Engineer: The target is flavin reductase from Pseudomonadota: MTRQILSFETGPVDPRELRTALGRFATGVTVITTRGPDGKREGLTANSFSALSLDPPLVLWSIKTSAASLPTFRAARAFAIHVLAHDQADLSHRFATPAQDKFAGLAVRDGLDGLPMLEGTLATFECALAQDVEGGDHRILVGRVRRASYGEGAPLLFSAGRYGVATPLPRDVDASSDLASLWDGLA

The starting minibinder is: GLYDAADEDEFFDNLEFAGAYMHFLYENGKDPEEYAEEVLEEIEDEDQREEAKEYFEEVLEEIEQ

The two are predicted to dock like this:
Amino acid sequence: MTRQILSFETGPVDPRELRTALGRFATGVTVITTRGPDGKREGLTANSFSALSLDPPLVLWSIKTSAASLPTFRAARAFAIHVLAHDQADLSHRFATPAQDKFAGLAVRDGLDGLPMLEGTLATFECALAQDVEGGDHRILVGRVRRASYGEGAPLLFSAGRYGVATPLPRDVDASSDLASLWDGLA
Amino acid sequence: GLYDAADEDEFFDNLEFAGAYMHFLYENGKDPEEYAEEVLEEIEDEDQREEAKEYFEEVLEEIEQ
Repeated sequence: MTRQILSFETGPVDPRELRTALGRFATGVTVITTRGPDGKREGLTANSFSALSLDPPLVLWSIKTSAASLPTFRAARAFAIHVLAHDQADLSHRFATPAQDKFAGLAVRDGLDGLPMLEGTLATFECALAQDVEGGDHRILVGRVRRASYGEGAPLLFSAGRYGVATPLPRDVDASSDLASLWDGLA
Repeated sequence: GLYDAADEDEFFDNLEFAGAYMHFLYENGKDPEEYAEEVLEEIEDEDQREEAKEYFEEVLEEIEQ
């Protein structure tokens, strides 16, 4: 198998090649919500979520500098991160697609600061905006976690342009233990 | 909603999620081409629509393999 090598020092690189390389790193999928001072709800799907610190409790994600929703996230100074469960590709799609009201028809409750909270997700982080850091064509938004929740389940994964599910690595079994349990006289 | 020039980079990120959703639809017995046509109707900028169309055609070819 031939490895592809991209050099950003010797000329322009096709952005699709960099996106391909980045896609080799599997992520979870999140929906990130906020409510602006005018009461307008915003939400978008993102796969840039990362843990940052346990003490203080910090997380981060990034948003394009040109995003229409960035001013709302800044003005709200708060946001909620929802880690999607394996069966929530439709929710991911909904918040990745333009619409007049992405929340229409959803069961949504108010969290801290009136943040829109989505149901059925694997985990949530309700945050105050702690930092807004330049990162090239993105802003890194650091959240100080005020409240978190989690439940049982498996995450929705995103890798190489595909949604996926996690499968644990196969576990080795002791062959002698297996043979012992297969004895006719044991049962 | 409609994509505009201010959302161009956001559109590229959303385009990959749209492609992933097309694969998901196909795997669940639904029509990814119909979905792609619906997304393309939401894109008013002709250059962005053509770029999205080319991408969706590549995804449809992948699905057929």

Every structure and every change in binding discussed here is predicted, not measured.

Binder F17, on helix 1, rests against target T45, N47, A96, F158 and Y163. Is the F17Y variant predicted to bind more strongly than the starting design?

Analyst: No, about equally, so the start remains the baseline. Tyrosine keeps those contacts and hydrogen-bonds to the target's N47 backbone, but packing lost elsewhere may offset that.

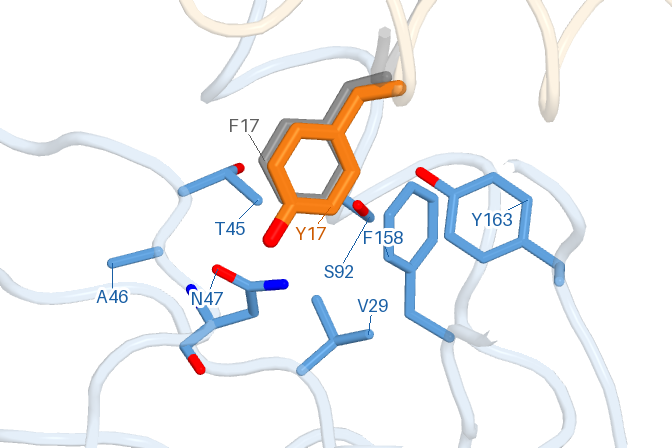
F17Y, with the old side chain gray, the new one orange and target residues, including N47, F158 and Y163, blue. The close-ups each come from a single predicted structure, whose polar contacts are dashed; only those that persist from model to model count as bonds in the text.

Engineer: Binder Y21 hydrogen-bonds to target D90 and touches H93 and Y163. Does Y21W leave binding intact?

Analyst: Yes, and predicted binding improves, making this the baseline. The pose shifts, and tryptophan lies against target A89, D90 and H93, hydrogen-bonding to H93. Its broader ring probably covers that helix better.

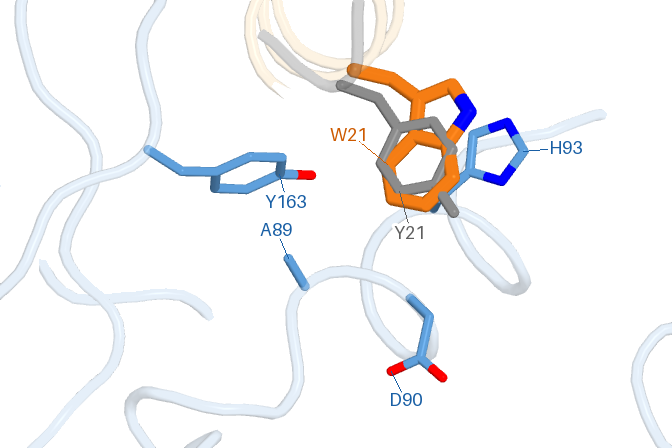
Y21W beside target A89, D90, H93 and Y163.

Engineer: Binder A6, in a loop, has no lasting contact, while E10 touches target A68. What would you expect from A6I with E10F?

Analyst: Expect weaker binding, likely. Isoleucine reaches target P98, but phenylalanine only grazes A96. The shifted pose also costs binder F12 and D13 their packing, which may outweigh the additions.

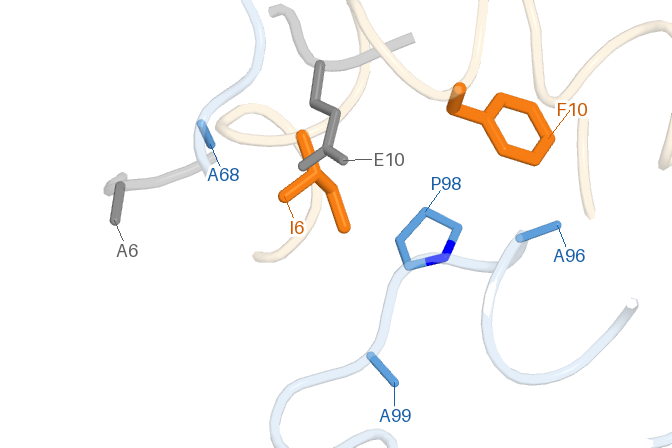
A6I and E10F near target A68, A96 and P98, with the old binder laid onto the new pose.

Engineer: Binder F11 skims target P98, D13 meets target L44 and K64, and F17 sits in the pocket by target F158 and Y163. With F11R, D13E and F17R, would the binder hold on more firmly?

Analyst: No, less firmly, by prediction. Binder R11 finds no steady partner, E13 forms a salt bridge with target R19, and R17 retains only target A96. Putting a charge in place of the pocket's ring is a plausible cause, though not isolated.

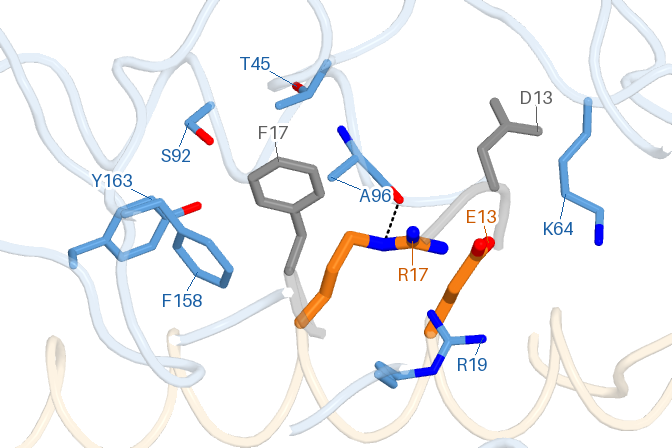
F17R and D13E among target R19, K64, A96 and F158.

Engineer: Binder Y3 has no stable contact, F17 occupies that pocket, and A20 touches target F158, R162 and Y163. Would Y3W, F17W and A20G be a gain or a loss?

Analyst: A predicted gain, and the new baseline. In a shifted pose, binder W3 meets target T97 and P98, W17 adds target V29 to the pocket contacts, and G20 makes a backbone-to-backbone hydrogen bond with target G161. A larger ring may fill the pocket while glycine lets the helix approach, but no mutation can be credited alone.

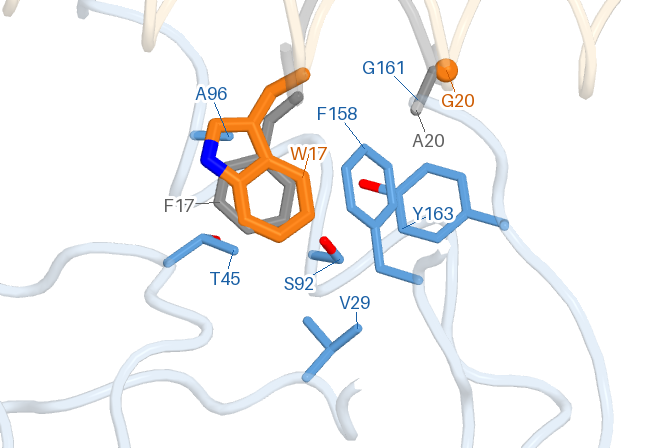
F17W and A20G with target V29, F158, G161 and Y163.

Engineer: Binder W21 covers target A89, D90 and H93, and binder F24 also touches A89. Does W21N with F24I bind more tightly or more loosely?

Analyst: Far more loosely in the prediction, which yields no reliable bound arrangement. There are therefore no new contacts to interpret, though losing both rings presumably removes much packing.

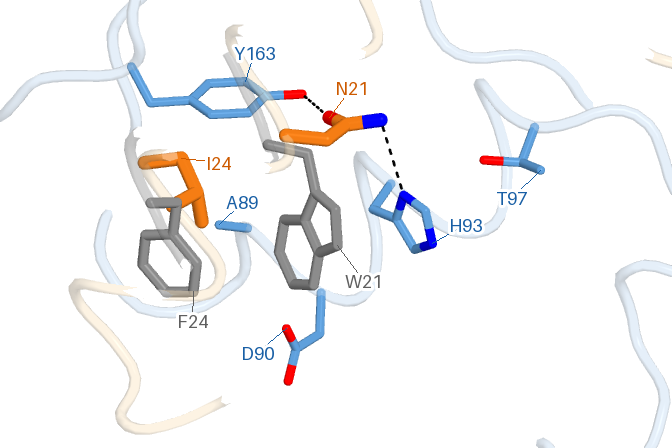
W21N and F24I near target A89, D90 and H93.

Engineer: Is F24I alone, replacing the ring against target A89, a stronger binder than the baseline?

Analyst: No, it is predicted to be equivalent, and F24 stays. Isoleucine touches target A89 and Y163, so a ring seems optional here. That points to W21N as the likely problem in the previous pair.

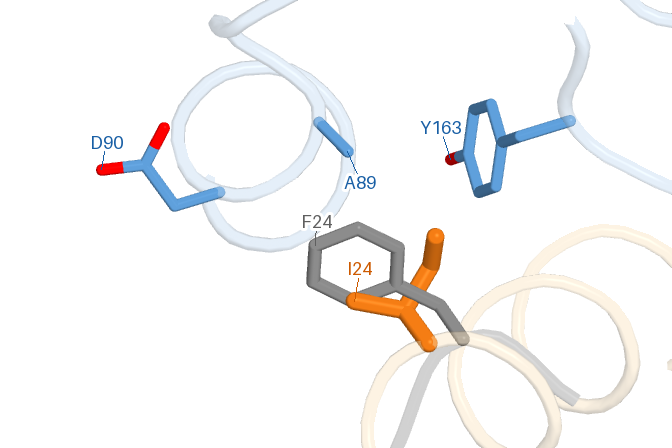
F24I beside target A89, D90 and Y163.

Engineer: Binder D9 forms salt bridges with target R19 and K64 but lies near the like-charged D137. Binder F12 leans on R19. Does D9S with F12L leave binding intact?

Analyst: Yes, and modelled binding improves, so both join the baseline. Serine hydrogen-bonds to target K64, and leucine keeps the R19 contact. Binder E10 and D13 now engage K64, while binder D7 loses its bridge to it. Relief of charge repulsion may help, although the mutations aren't separated.

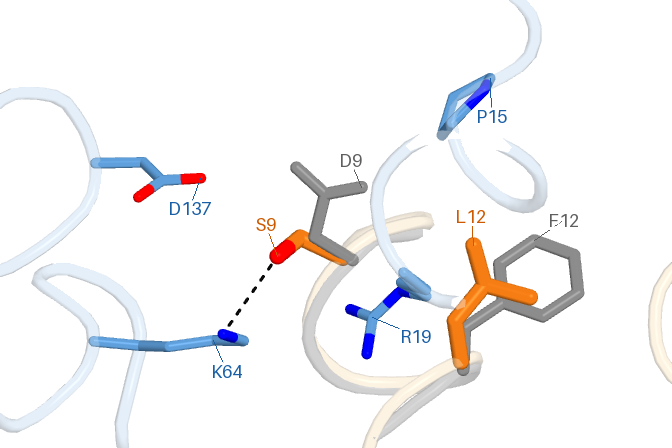
D9S and F12L with target R19, K64 and D137.

Engineer: Binder W17 contacts target V29, T45, A46, N47, A96, F158 and Y163. What would you expect from W17M?

Analyst: Expect weaker binding. Methionine keeps only target A96, and binder G20 loses its backbone hydrogen bond. A flexible hydrophobic chain apparently cannot stand in for a broad ring.

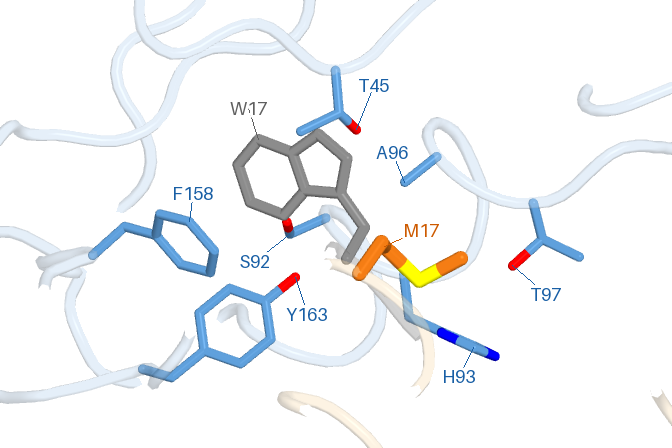
W17M among target T45, A96, F158 and Y163.

Engineer: Binder E10 lies against target K64, while Y55, on binder helix 3, has no regular target partner. Would E10Q with Y55F give a firmer hold?

Analyst: No, the computed hold is about as firm as before, and neither is kept. Glutamine still touches K64 and phenylalanine stays off the interface, suggesting that position 10 needs no charge.

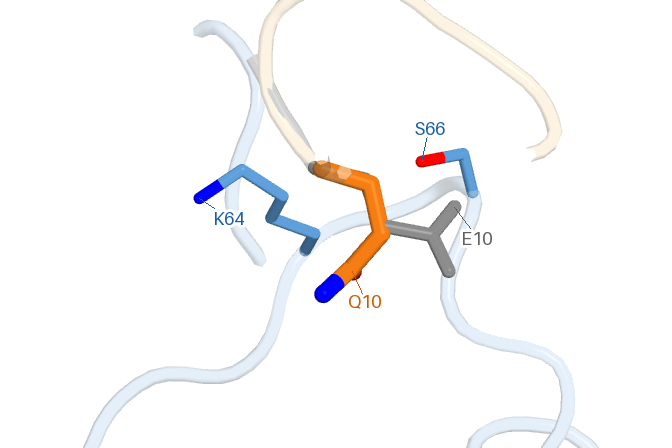
E10Q beside target K64 and S66.

Engineer: Binder L12 rests on target R19. Would L12V be a gain or a loss?

Analyst: A predicted loss. Valine touches target F158 instead, and binder S9 loses its packing against target K64. The shorter, beta-branched side chain may reach R19 poorly and suit the helix less.

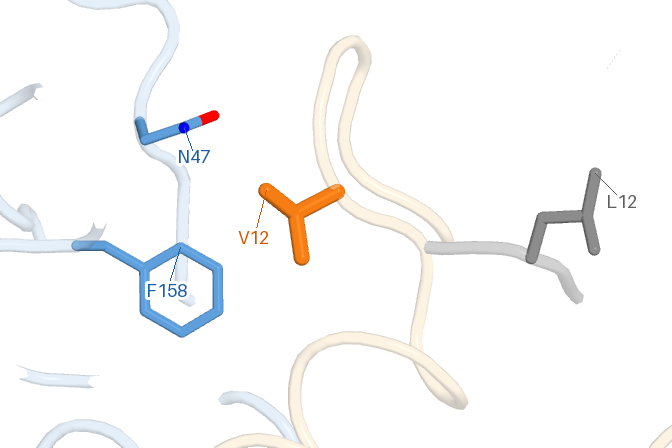
L12V near target N47 and F158, with the old binder laid onto the new pose.

Engineer: Binder E58, on helix 3, forms a salt bridge with target R16. Does E58D bind more tightly or more loosely?

Analyst: Neither; it is predicted to bind about as well, and E58 stays. The shorter aspartate loses the bridge, which therefore seems to contribute little.

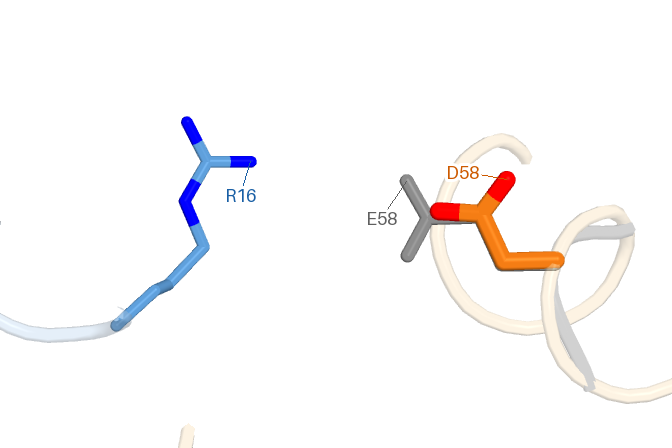
E58D beside target R16.

Engineer: Binder L12 touches target R19, while binder E16 pairs with that arginine's charge and lies against target F158 and G161. Is the variant with L12R and E16A stronger?

Analyst: No, it is predicted to be far weaker, with no dependable placement on the target. Removing an acid and adding a positive charge near R19 could create repulsion, but there are no contacts to confirm it.

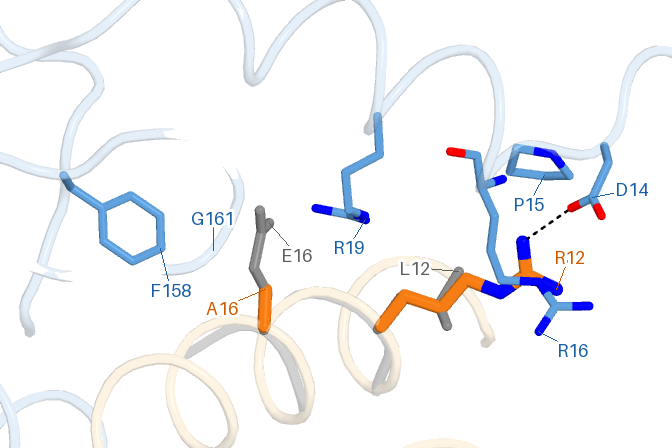
L12R and E16A near target R19, F158 and G161.

Engineer: Binder E16 bridges to target R19, W17 fills the pocket, and G20 bonds to target G161. Do E16W, W17R and G20I leave binding intact?

Analyst: No, they impair predicted binding. Binder W16 meets target R19 and F158, and I20 meets target F158 and Y163, but R17 keeps only target A96. The added packing probably cannot repay the lost pocket contacts, salt bridge and backbone bond.

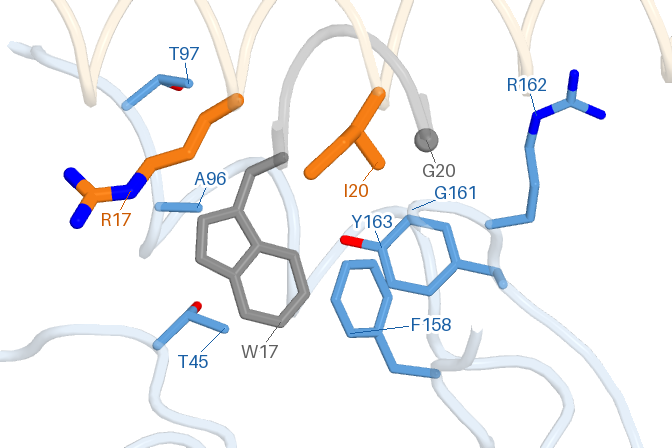
W17R and G20I with target A96, F158, G161 and Y163.

Engineer: What would you expect from E10D, which shortens the binder side chain lying against target K64?

Analyst: Expect much weaker binding. Aspartate still touches K64, so the contacts don't explain the drop. Its lower helix propensity is one possibility.

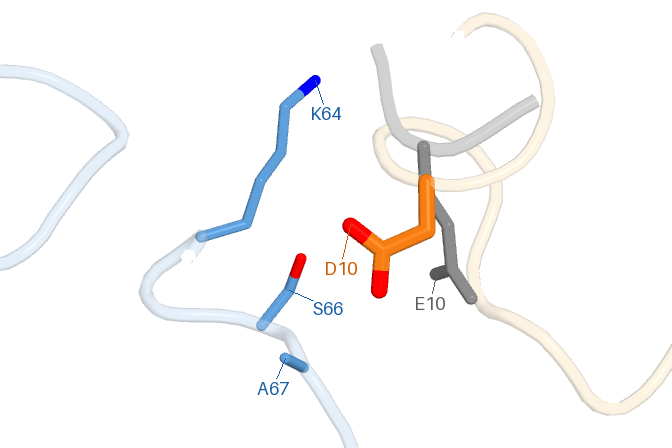
E10D beside target K64, S66 and A67.

Engineer: With W17N replacing the binder ring that spans the target pocket from V29 to Y163, would the hold be firmer?

Analyst: No, far less firm in the model. Asparagine merely brushes target A96 and F158, and binder S9, E10 and L12 lose packing too. It is probably too small and polar for this pocket.

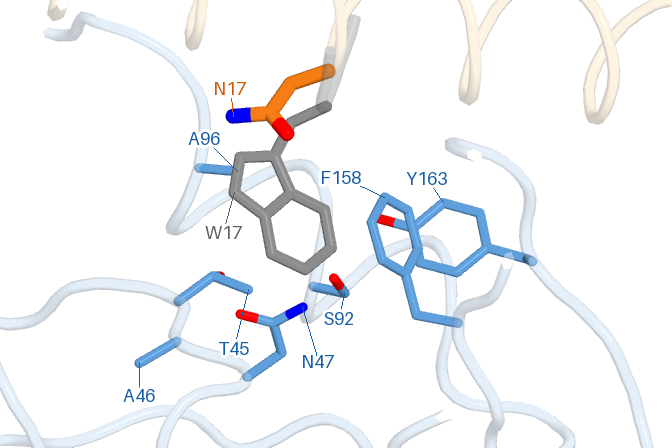
W17N among target T45, A96, F158 and Y163.

Engineer: Binder W17 sits in the pocket, and W21 hydrogen-bonds to target H93. Would W17F with W21N be a gain or a loss?

Analyst: A large predicted loss, without a trustworthy complex to inspect. Phenylalanine occupies the pocket in earlier designs, whereas both variants carrying W21N fare very poorly. Suspicion falls on W21N, though it never appears alone.

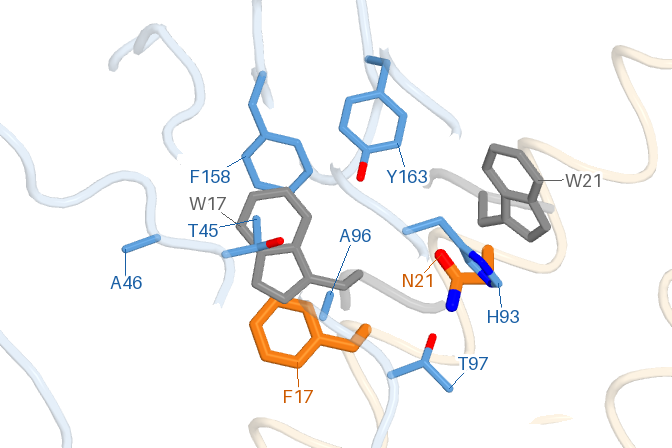
W17F and W21N near target H93, A96, F158 and Y163.

Engineer: Binder E16 pairs with target R19, G20 bonds to target G161, and H23 touches target R162. Does the variant with E16V, G20W and H23W bind more tightly or more loosely?

Analyst: Much more loosely, by prediction. Binder V16 hardly reaches R19, W20 lies against target F158 and G161, and W23 keeps the R162 contact. Losing the salt bridge and the close backbone approach may both matter.

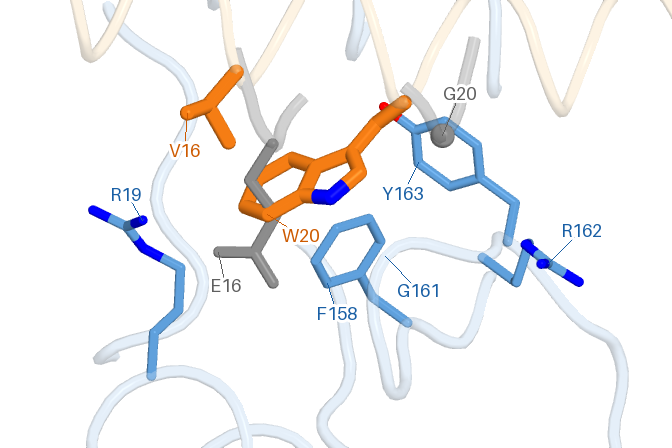
G20W and E16V with target R19, F158, G161 and R162.

Engineer: Which design is best overall?

Analyst: The baseline carrying Y3W, D9S, F12L, F17W, A20G and Y21W. It is predicted to bind far better than the start, with a confidently modelled interface.

Its sequence is: GLWDAADESEFLDNLEWAGGWMHFLYENGKDPEEYAEEVLEEIEDEDQREEAKEYFEEVLEEIEQ

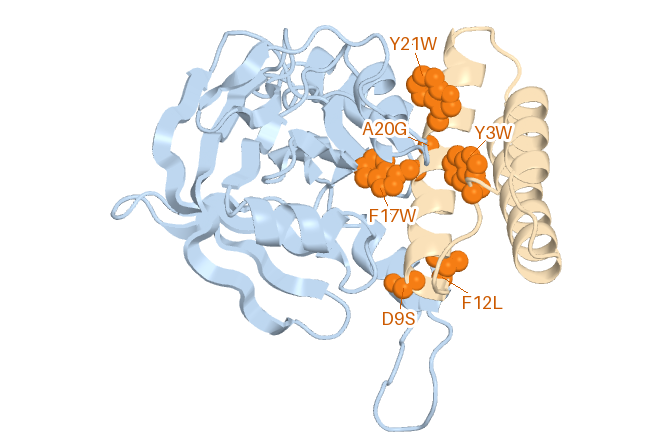
The final complex, with the target pale blue, the binder pale orange and side chains that differ from the start as orange spheres.

Engineer: What does this target want from a binder?

Analyst: The predictions favor an interface carried by helix 1, with an aromatic ring at binder position 17 in the pocket by target F158 and Y163, and tryptophan at 21 against target H93. The best combination pairs W17 with glycine at 20, close to target G161, and a loop tryptophan at 3 against target P98.

Around target R19 and K64, they favor binder serine at 9, leucine at 12, glutamate at 16, and glutamate or glutamine at 10. The evidence for positions 3, 9, 16 and 20 comes only from combined mutations. Binder position 24 tolerates isoleucine, and the salt bridge at 58 appears dispensable.

The predictions argue against nonaromatic residues at 17, aspartate at 10 and valine at 12. Less directly, they also disfavor asparagine at 21, bulk at 20 and losing the acid at 16.